The target is dihydroneopterin aldolase from Methanoculleus.

Target sequence: MITDREKAAFEAGIKLGALYHQFVGTPISRETADSVETAIEQAVSLQPCVTDVRVRLNREMMVSNRFGYSELAGRMLDAEVTTRVGTAVCRARLHLQDDYPMMEIVETHETARDTDHR

Starting nanobody, numbered sequentially like the target: EVQLVESGGGLVQPGGSLRLSCAASDYAFSLEGMGWYRQAPGKGREFVAAITSGGKTNYADSVKGRFTISRDNSKNTVYLQMNSLRAEDTAVYYCAAGGLNIRRANYWGQGTQVTVSS

Predicted structure:
């Protein structure tokens, strides 16, 4: 039996995995980073099951090329995605941990069903 | 059962202000985006404003600069401050959860009537 908790966790993992690659190569700078973070958050929030998203780009990794901009790399991303399936909620995070782009579940929760009203 | 309960609607003159509140019954909503939608008579439900779990906001163009969404996660409540109200703002306003953006919410409140009339 596949539960809503399992489905929510699966969706969170898929979204983080996709997010890690989707925006690679986007021209960025420290000055434009806020706008890029917002655009990524809005794009991810359109996807099924996504109920919250936070994206931060590591400005310290933005090394300018000869034209004065950097290219977005997945390793720059620190992101959290919250997904919901039915009553199950999952928050998962993508971040560098010991130089590895770790994707991990941070928190799960299941809301009360009607049978446990109040 | 998950509940969203709106309050603060009423009759107001053009140019006036109202503050809507939405109390959420489940802590899981503190992990998710929440927002407001509205529905005028004979029209479809339209997006008004959304706020992420971390406080980042997004507004429909028709309300930017006049409406402000906020949340207090300690009270599990989201607010909509509506200023410079116009006749076109007349609608039933719905609190929504599980949607950061224009077309998605998993949970809806019962609605509160806002009427702007002289």
């Amino acid at each position: 039996m596949i539960t809503d908790r399992e489905k929510a966790a699966f969706e969170a993992g898929i979204k983080l995995g996709a997010l890690y690659h989707q925006f690679v190569g986007t021209p960025i700078s420290r000055e434009t980073a806020d706008s890029v973070e917002t655009a990524i958050e809005q794009a991810v929030s359109l996807q099924p099951c996504v109920t919250d998203v936070r994206v931060r780009l590591n400005r310290e990794m933005m090394v300018s090329n000869r034209f004065g901009y950097s290219e977005l790399a997945g390793r720059m991303l620190d992101a959290e995605v919250t997904t919901r399936v039915g009553t199950a909620v999952c928050r998962a995070r993508l971040h560098l941990q010991d130089d590895y782009p770790m994707m991990e579940i941070v928190e799960t929760h299941e809301t009360a069903r009607d049978t446990d009203h109040r | 059962e998950v509940q969203l309960v709106e309050s603060g609607g009423g009759l107001v003159q053009p140019g006036g202000s109202l503050r809507l509140s939405c109390a959420a019954s489940d802590y899981a909503f503190s992990l998710e985006g929440m927002g407001w939608y509205r529905q005028a008579p004979g029209k479809g439900r339209e997006f008004v404003a959304a706020i992420t779990s971390g406080g980042k906001t997004n507004y429909a163009d028709s309300v930017k600069g006049r409406f402000t969404i906020s949340r207090d996660n300690s009270k599990n409540t989201v607010y909509l401050q509506m200023n410079s109200l116009r006749a076109e703002d007349t609608a039933v306003y719905y609190c929504a959860a599980g949607g950061l953006n224009i077309r998605r919410a998993n949970y809806w409140g019962q609605g509160t009537q806002v009427t702007v009339s002289s």

All structures and binding changes here are computed rather than measured, and reflect how a predictive model judges each mutant's interface.

Q: What happens with K56R, in the binder's CDR2?

A: The modelled interaction gets stronger. Lysine already forms a salt bridge with E41 on a target helix. Arginine keeps it, and also rests against the target's T38 and hydrogen bonds to it. Its longer side chain, with a broad tip rich in hydrogen bond donors, probably spans neighboring turns of the helix more easily. Elsewhere, the binder's D26 gains a hydrogen bond to the backbone of target A112, and the binder's E1 no longer sits near the like charge of target D114. This mutant becomes the parent sequence.

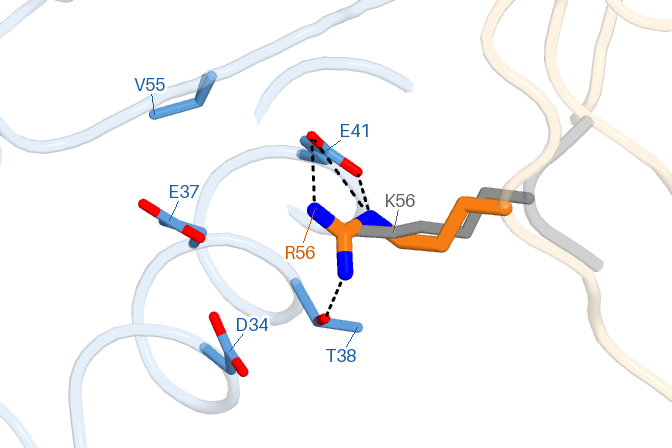
K56R beside target D34, E37, T38, E41 and V55, with the old side chain in gray, the new one in orange and target residues in blue. These views use one predicted model apiece and draw its polar contacts as dashes; a bond that most other predictions lack is treated as absent in the text.

Q: How does G33S+T52N, spanning CDR1 and CDR2, compare with that parent?

A: Predicted affinity increases. The binder's G33 pairs backbone to backbone with T51 on a target strand. Serine preserves that pairing and adds hydrogen bonds to target D52. The binder's T52 only grazes the strand, whereas asparagine hydrogen bonds to the target's E41 and V53 backbone. Binder R56 now reaches the backbone of target V55 too. Compact polar side chains seem well matched to this strand, though the credit cannot be divided between the swaps. Both enter the parent sequence.

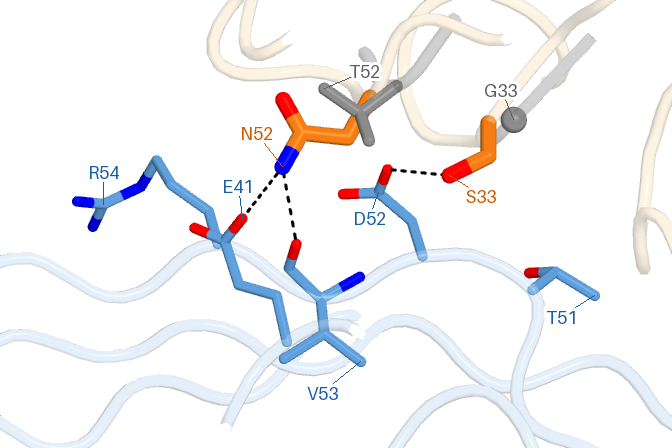
G33S+T52N with target E41, T51, D52, V53 and R54.

Q: What does S53E do in CDR2?

A: It is predicted to be highly damaging, and the model finds no convincing way to dock the mutant. In the parent, the binder's S53 hydrogen bonds to target D52 and R91. Glutamate might seem a natural partner for the arginine, but it would also bring a negative charge next to the aspartate and remove a hydroxyl donor. Repulsion and extra length are plausible causes. Serine stays.

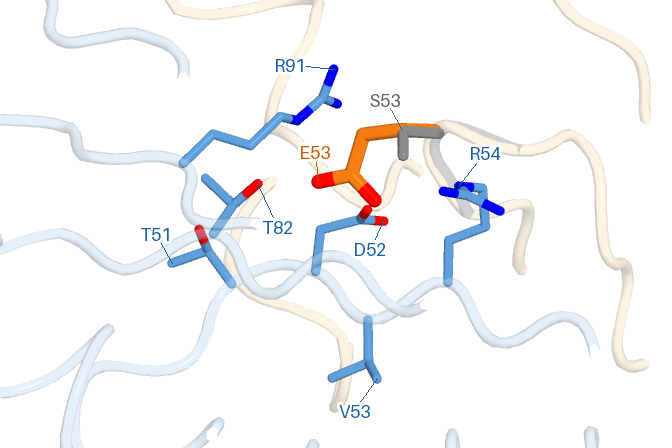
S53E laid onto the parent's pose, near target D52, R54, T82 and R91.

Q: And Y27S+G98T, in CDR1 and CDR3?

A: The calculation strongly disfavors the pair, leaving no reliable complex to inspect. The parent's Y27 lies against target E107 and hydrogen bonds to it, which a short serine would struggle to do. The binder's G98 makes only glancing contact with target T51, but glycine can matter for the room it leaves and the backbone shapes it allows. Either swap could be responsible, and neither is kept.

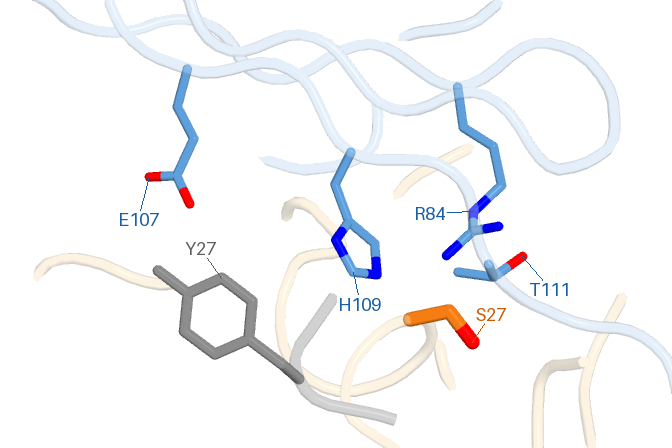
The Y27S swap on the parent's pose, with target R84, E107, H109 and T111.

Q: What should we expect from L31I+G98R, again in CDR1 and CDR3?

A: Predicted affinity decreases sharply, with no trustworthy pose. The binder's L31 rests against target R91 and E107, while its backbone hydrogen bonds to target T82 and R91. Isoleucine changes the shape of that side chain but preserves its size and hydrophobicity. Arginine at binder position 98 is a much bigger departure, putting bulk and charge near target T51. That makes it the likelier culprit, although this mutant alone cannot show it. The parent is unchanged.

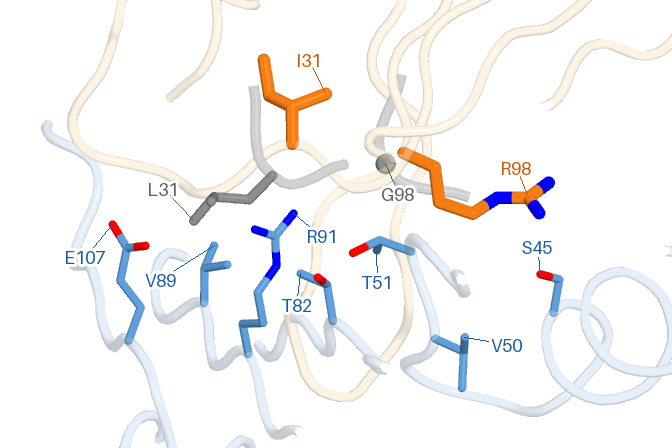
L31I+G98R laid onto the parent's pose, among target S45, V50, T51, T82, V89, R91 and E107.

Q: What about S33E in CDR1?

A: This swap is expected to hurt badly, and the mutant cannot be placed on the target with confidence. The binder's S33 sits right at the backbone pairing with target T51 and hydrogen bonds to target D52. As at binder position 53, glutamate would bring a longer, negative side chain up to that aspartate. Since both glycine and serine fit here, the position probably needs something small and uncharged. S33 remains.

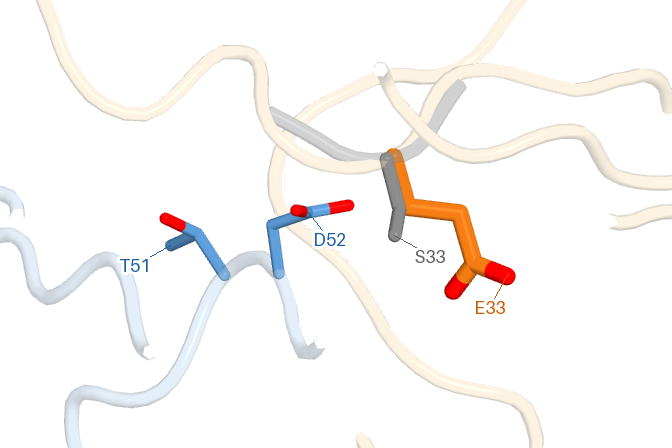
S33E on the parent's pose, beside target T51 and D52.

Q: How does the binder respond to L31N+G54A, in CDR1 and CDR2?

A: The pair is predicted to be tolerated, with no clear gain. Binder N31 keeps the backbone bond to target T82 and still leans on R91, but loses leucine's hydrogen bond to R91 and its contact with E107. Alanine at binder position 54 settles against target R54, which glycine scarcely reaches. Meanwhile the binder's Y27 trades its hydrogen bond to target E107 for one to H109, and binder D26 loses its own bond to that histidine. These gains and losses may cancel. The parent stands.

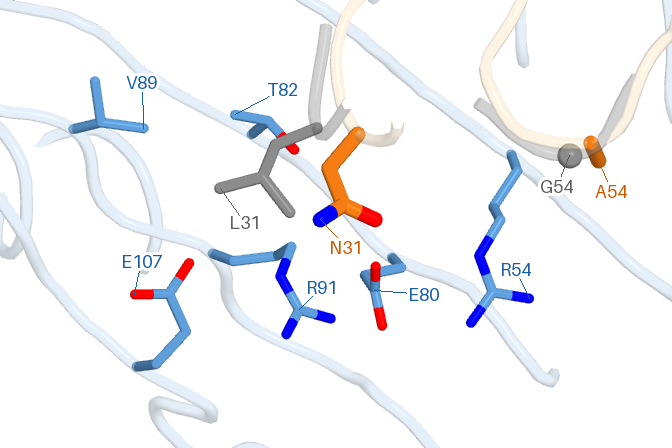
L31N+G54A with target R54, E80, T82, V89, R91 and E107.

Q: Where does D26I+R56H, in CDR1 and CDR2, lead?

A: The modelled interaction gets much weaker, and no dependable pose emerges. In the parent, R56 forms salt bridges with target D34, E37 and E41, alongside its hydrogen bonds to T38 and the V55 backbone. Histidine is shorter and mostly neutral, so it is unlikely to serve this acidic patch as well. Isoleucine also cannot reproduce the side-chain hydrogen bond from binder D26 to target H109. Both losses may contribute, and both swaps are dropped.

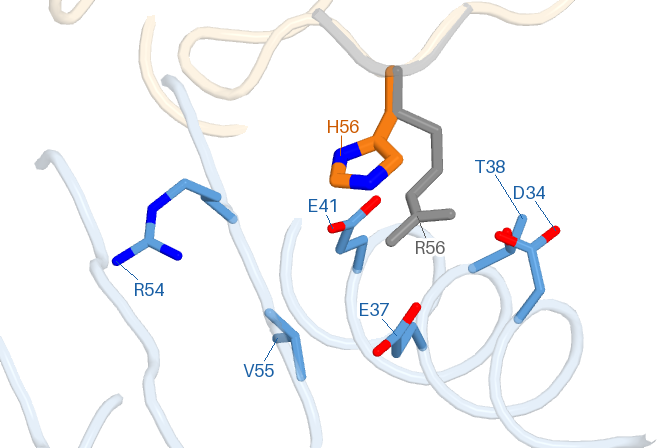
The R56H swap laid onto the parent's pose, near target D34, E37, T38, E41, R54 and V55.

Q: What does Y27L+L31F do within CDR1?

A: Predicted affinity hardly moves. Binder L27 makes no lasting contact with the target, so tyrosine's bond to E107 is gone. Binder F31 lies against target R91 and E107 much as leucine does, keeping the backbone bond to T82 but not the one to R91. The tyrosine thus appears dispensable, which shifts suspicion toward G98T in the earlier Y27S+G98T mutant. Neither swap is adopted.

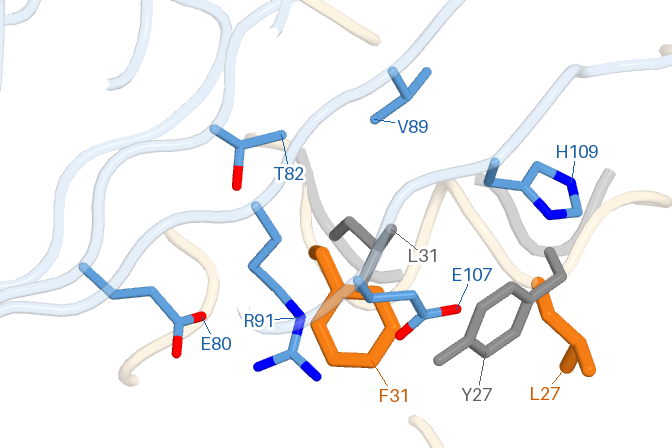
Y27L+L31F with target E80, T82, V89, R91, E107 and H109.

Q: What happens with L31I+R104K, in CDR1 and CDR3?

A: The calculation rates it about level with the parent, which is retained. Binder I31 keeps the backbone bond to target T82, loses the one to R91, and nestles among T82, V89, R91 and E107. Binder K104 hydrogen bonds to the backbone of target L46, where arginine only brushes the surface. Because isoleucine is accommodated here, G98R is the more probable cause of the collapse seen with L31I+G98R.

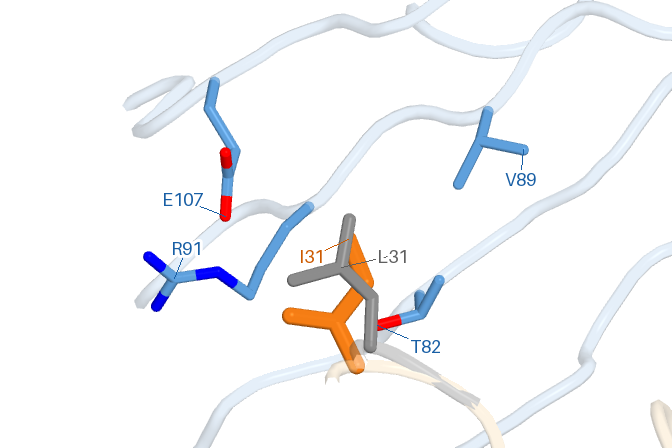
The L31I swap among target T82, V89, R91 and E107.

Q: How does D26E+Y107T, in CDR1 and CDR3, fare?

A: The modelled interaction is essentially unchanged. The longer binder E26 gives up aspartate's hydrogen bond to target H109 for one to the A112 backbone, while staying against T111. Binder T107 loses tyrosine's hydrogen bond and packing with target R84, and binder Y27 gains contact with H109. Either the new contacts compensate or the tyrosine at 107 contributes little. The parent keeps its residues.

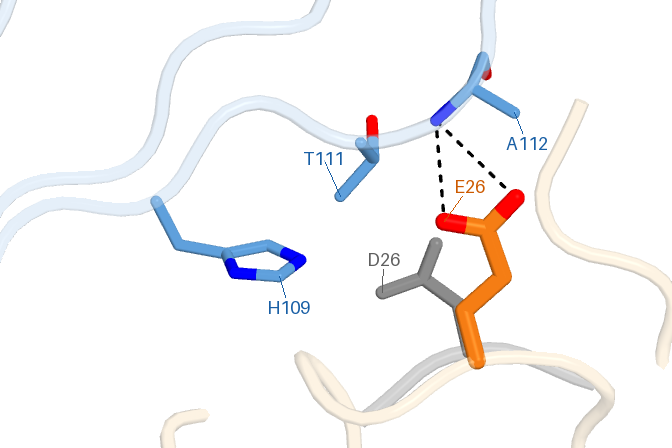
The D26E swap beside target H109, T111 and A112.

Q: What does A28M bring to CDR1?

A: It is predicted to be neutral. Alanine touches target H109, whereas the long, flexible methionine reaches R84, V89 and T111. Binder Y27 picks up contacts with H109, and binder R56 loses its salt bridge to target D34. There seems to be room for a larger side chain, but covering more surface brings no computed benefit, so A28 stays.

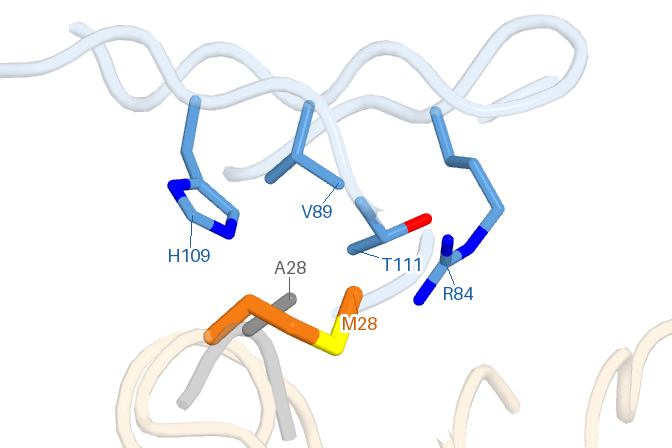
A28M with target R84, V89, H109 and T111.

Q: What of R56Y+G98L, in CDR2 and CDR3?

A: The combination is expected to hurt severely and yields no credible complex. Tyrosine cannot make the salt bridges that binder R56 forms with the acidic helix. Leucine adds bulk near target T51, where the binder's glycine hardly makes contact. Threonine, arginine and leucine at binder position 98 have each accompanied a large predicted loss, suggesting a need for space or flexibility, though each came with another swap. The parent is unchanged.

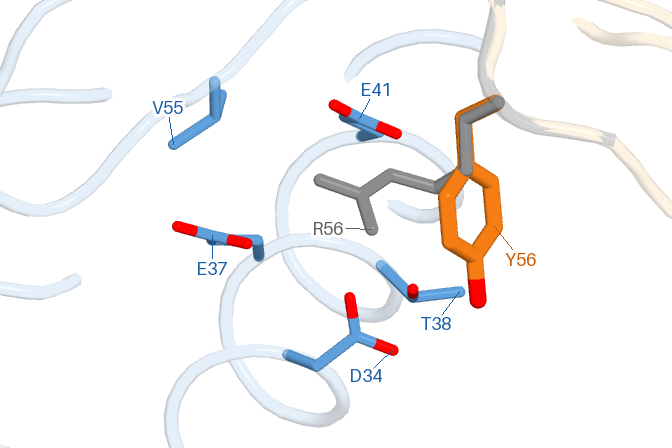
The R56Y swap on the parent's pose, near target D34, E37, T38, E41 and V55.

Q: How does S30R+N58Y, in CDR1 and CDR2, turn out?

A: It is favored by the calculation. Both original residues sit at the margin of contact, binder S30 near target R91 and binder N58 near target Q42. R30 now forms a salt bridge with target E107, while Y58 lays its ring against the helix at T38 and Q42 and hydrogen bonds to E41. In the binder's CDR3, G99 gains backbone pairing with target T51, and L100 meets target Q42. Binder Y27 loses its bond to E107, and binder R56 its bridge to D34. The longer side chains probably help by reaching suitable partners, though their separate effects are unknown. Both join the parent sequence.

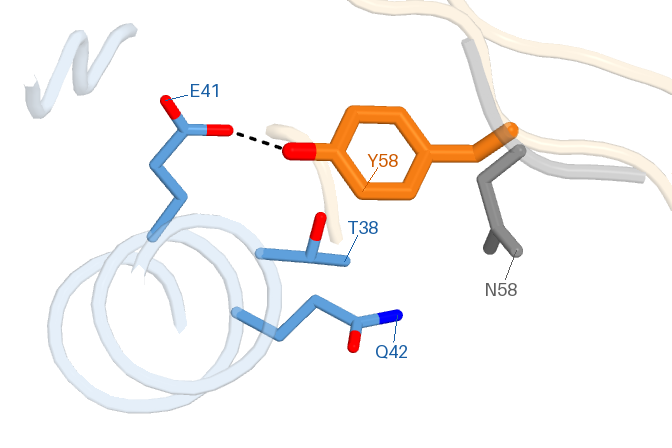
The N58Y swap beside target T38, E41 and Q42.

Q: What does L31Y+E32D do in CDR1 of this parent?

A: Predicted affinity decreases. Binder Y31 keeps the backbone bond to target T82 and the contact with R91, but no longer touches E107. Binder D32 retains glutamate's salt bridge to target R84 and hydrogen bond to T51, yet loses its packing against that threonine. Binder R30 also loses its bridge to E107, although R56 regains target D34. Since phenylalanine was tolerated at binder position 31 in the previous parent, ring size alone is an unlikely explanation. The shorter acid or the disturbed R30 may matter more. Neither swap is kept.

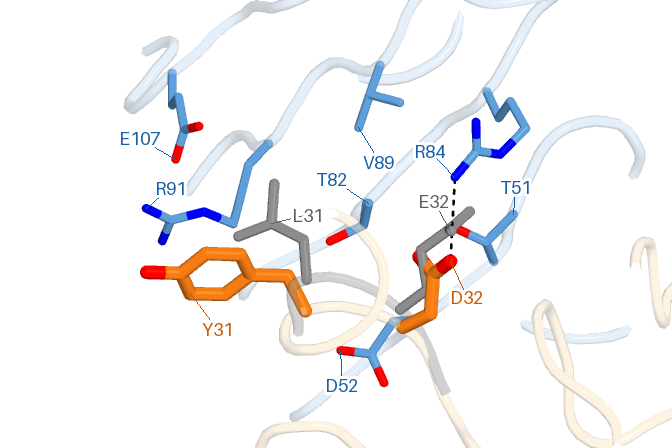
L31Y+E32D with target T51, D52, T82, R84, V89, R91 and E107.

Q: And R56K+N101E, in CDR2 and CDR3?

A: The modelled interaction gets weaker. Lysine holds on to target T38 and E41 but loses arginine's salt bridge to E37 and hydrogen bond to the V55 backbone. Binder N52 also loses its bond to target E41. Binder E101 rests against target L46, which asparagine only skims, though a charged group is a poor match for leucine. The result agrees with the preference for arginine seen with K56R alone, but N101E may share the blame. The parent is retained.

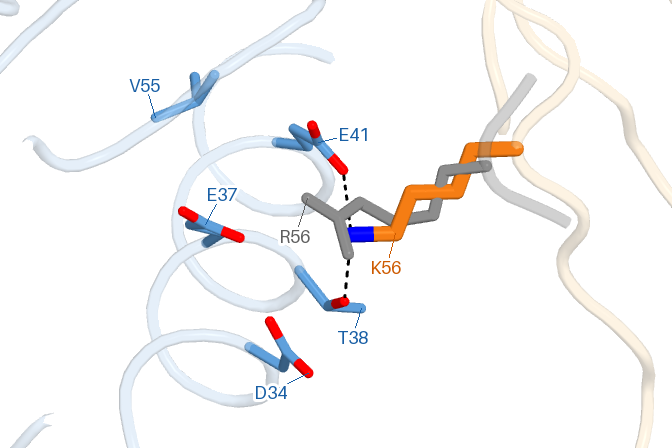
The R56K swap with target D34, E37, T38, E41 and V55.

The best design overall carries S30R+G33S+T52N+K56R+N58Y. Its modelled interaction is much stronger than that of the starting nanobody, and its interface is predicted with confidence.

Final sequence: EVQLVESGGGLVQPGGSLRLSCAASDYAFRLESMGWYRQAPGKGREFVAAINSGGRTYYADSVKGRFTISRDNSKNTVYLQMNSLRAEDTAVYYCAAGGLNIRRANYWGQGTQVTVSS

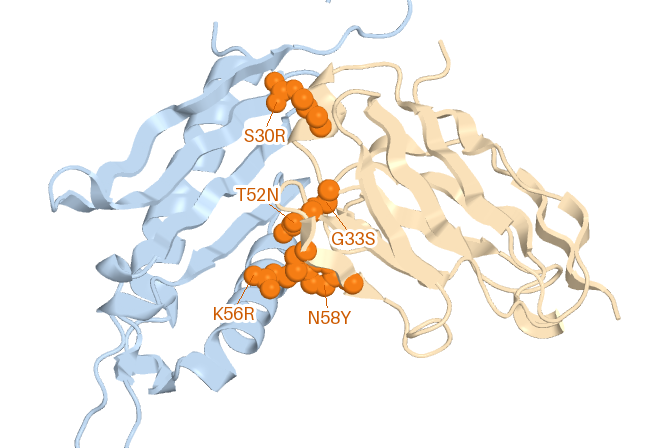
The whole final complex, with the target in pale blue, the binder in pale orange and side chains that differ from the start as orange spheres.

So what does this target want from a binder? Along its strand at T51 to V53, the predictions favor backbone pairing from binder positions 33 and 99, supported by compact, neutral hydrogen bonders at S33, N52 and S53. On its acidic helix, they favor arginine at binder position 56, facing target E37 and E41, with the ring of binder Y58 against target T38 and Q42. On the neighboring strands, they favor complementary charges: binder R30 for target E107, and binder E32 for target R84.

Binder position 31 accepts several side chains while keeping its backbone bond to target T82, and binder positions 26, 27, 28, 54, 104 and 107 each tolerate a swap without predicted gain. The clearest thing to avoid is glutamate at binder position 33 or 53, next to target D52. The predictions also argue against replacing the binder's R56 or adding a side chain at its G98, though the evidence for G98 comes entirely from paired swaps.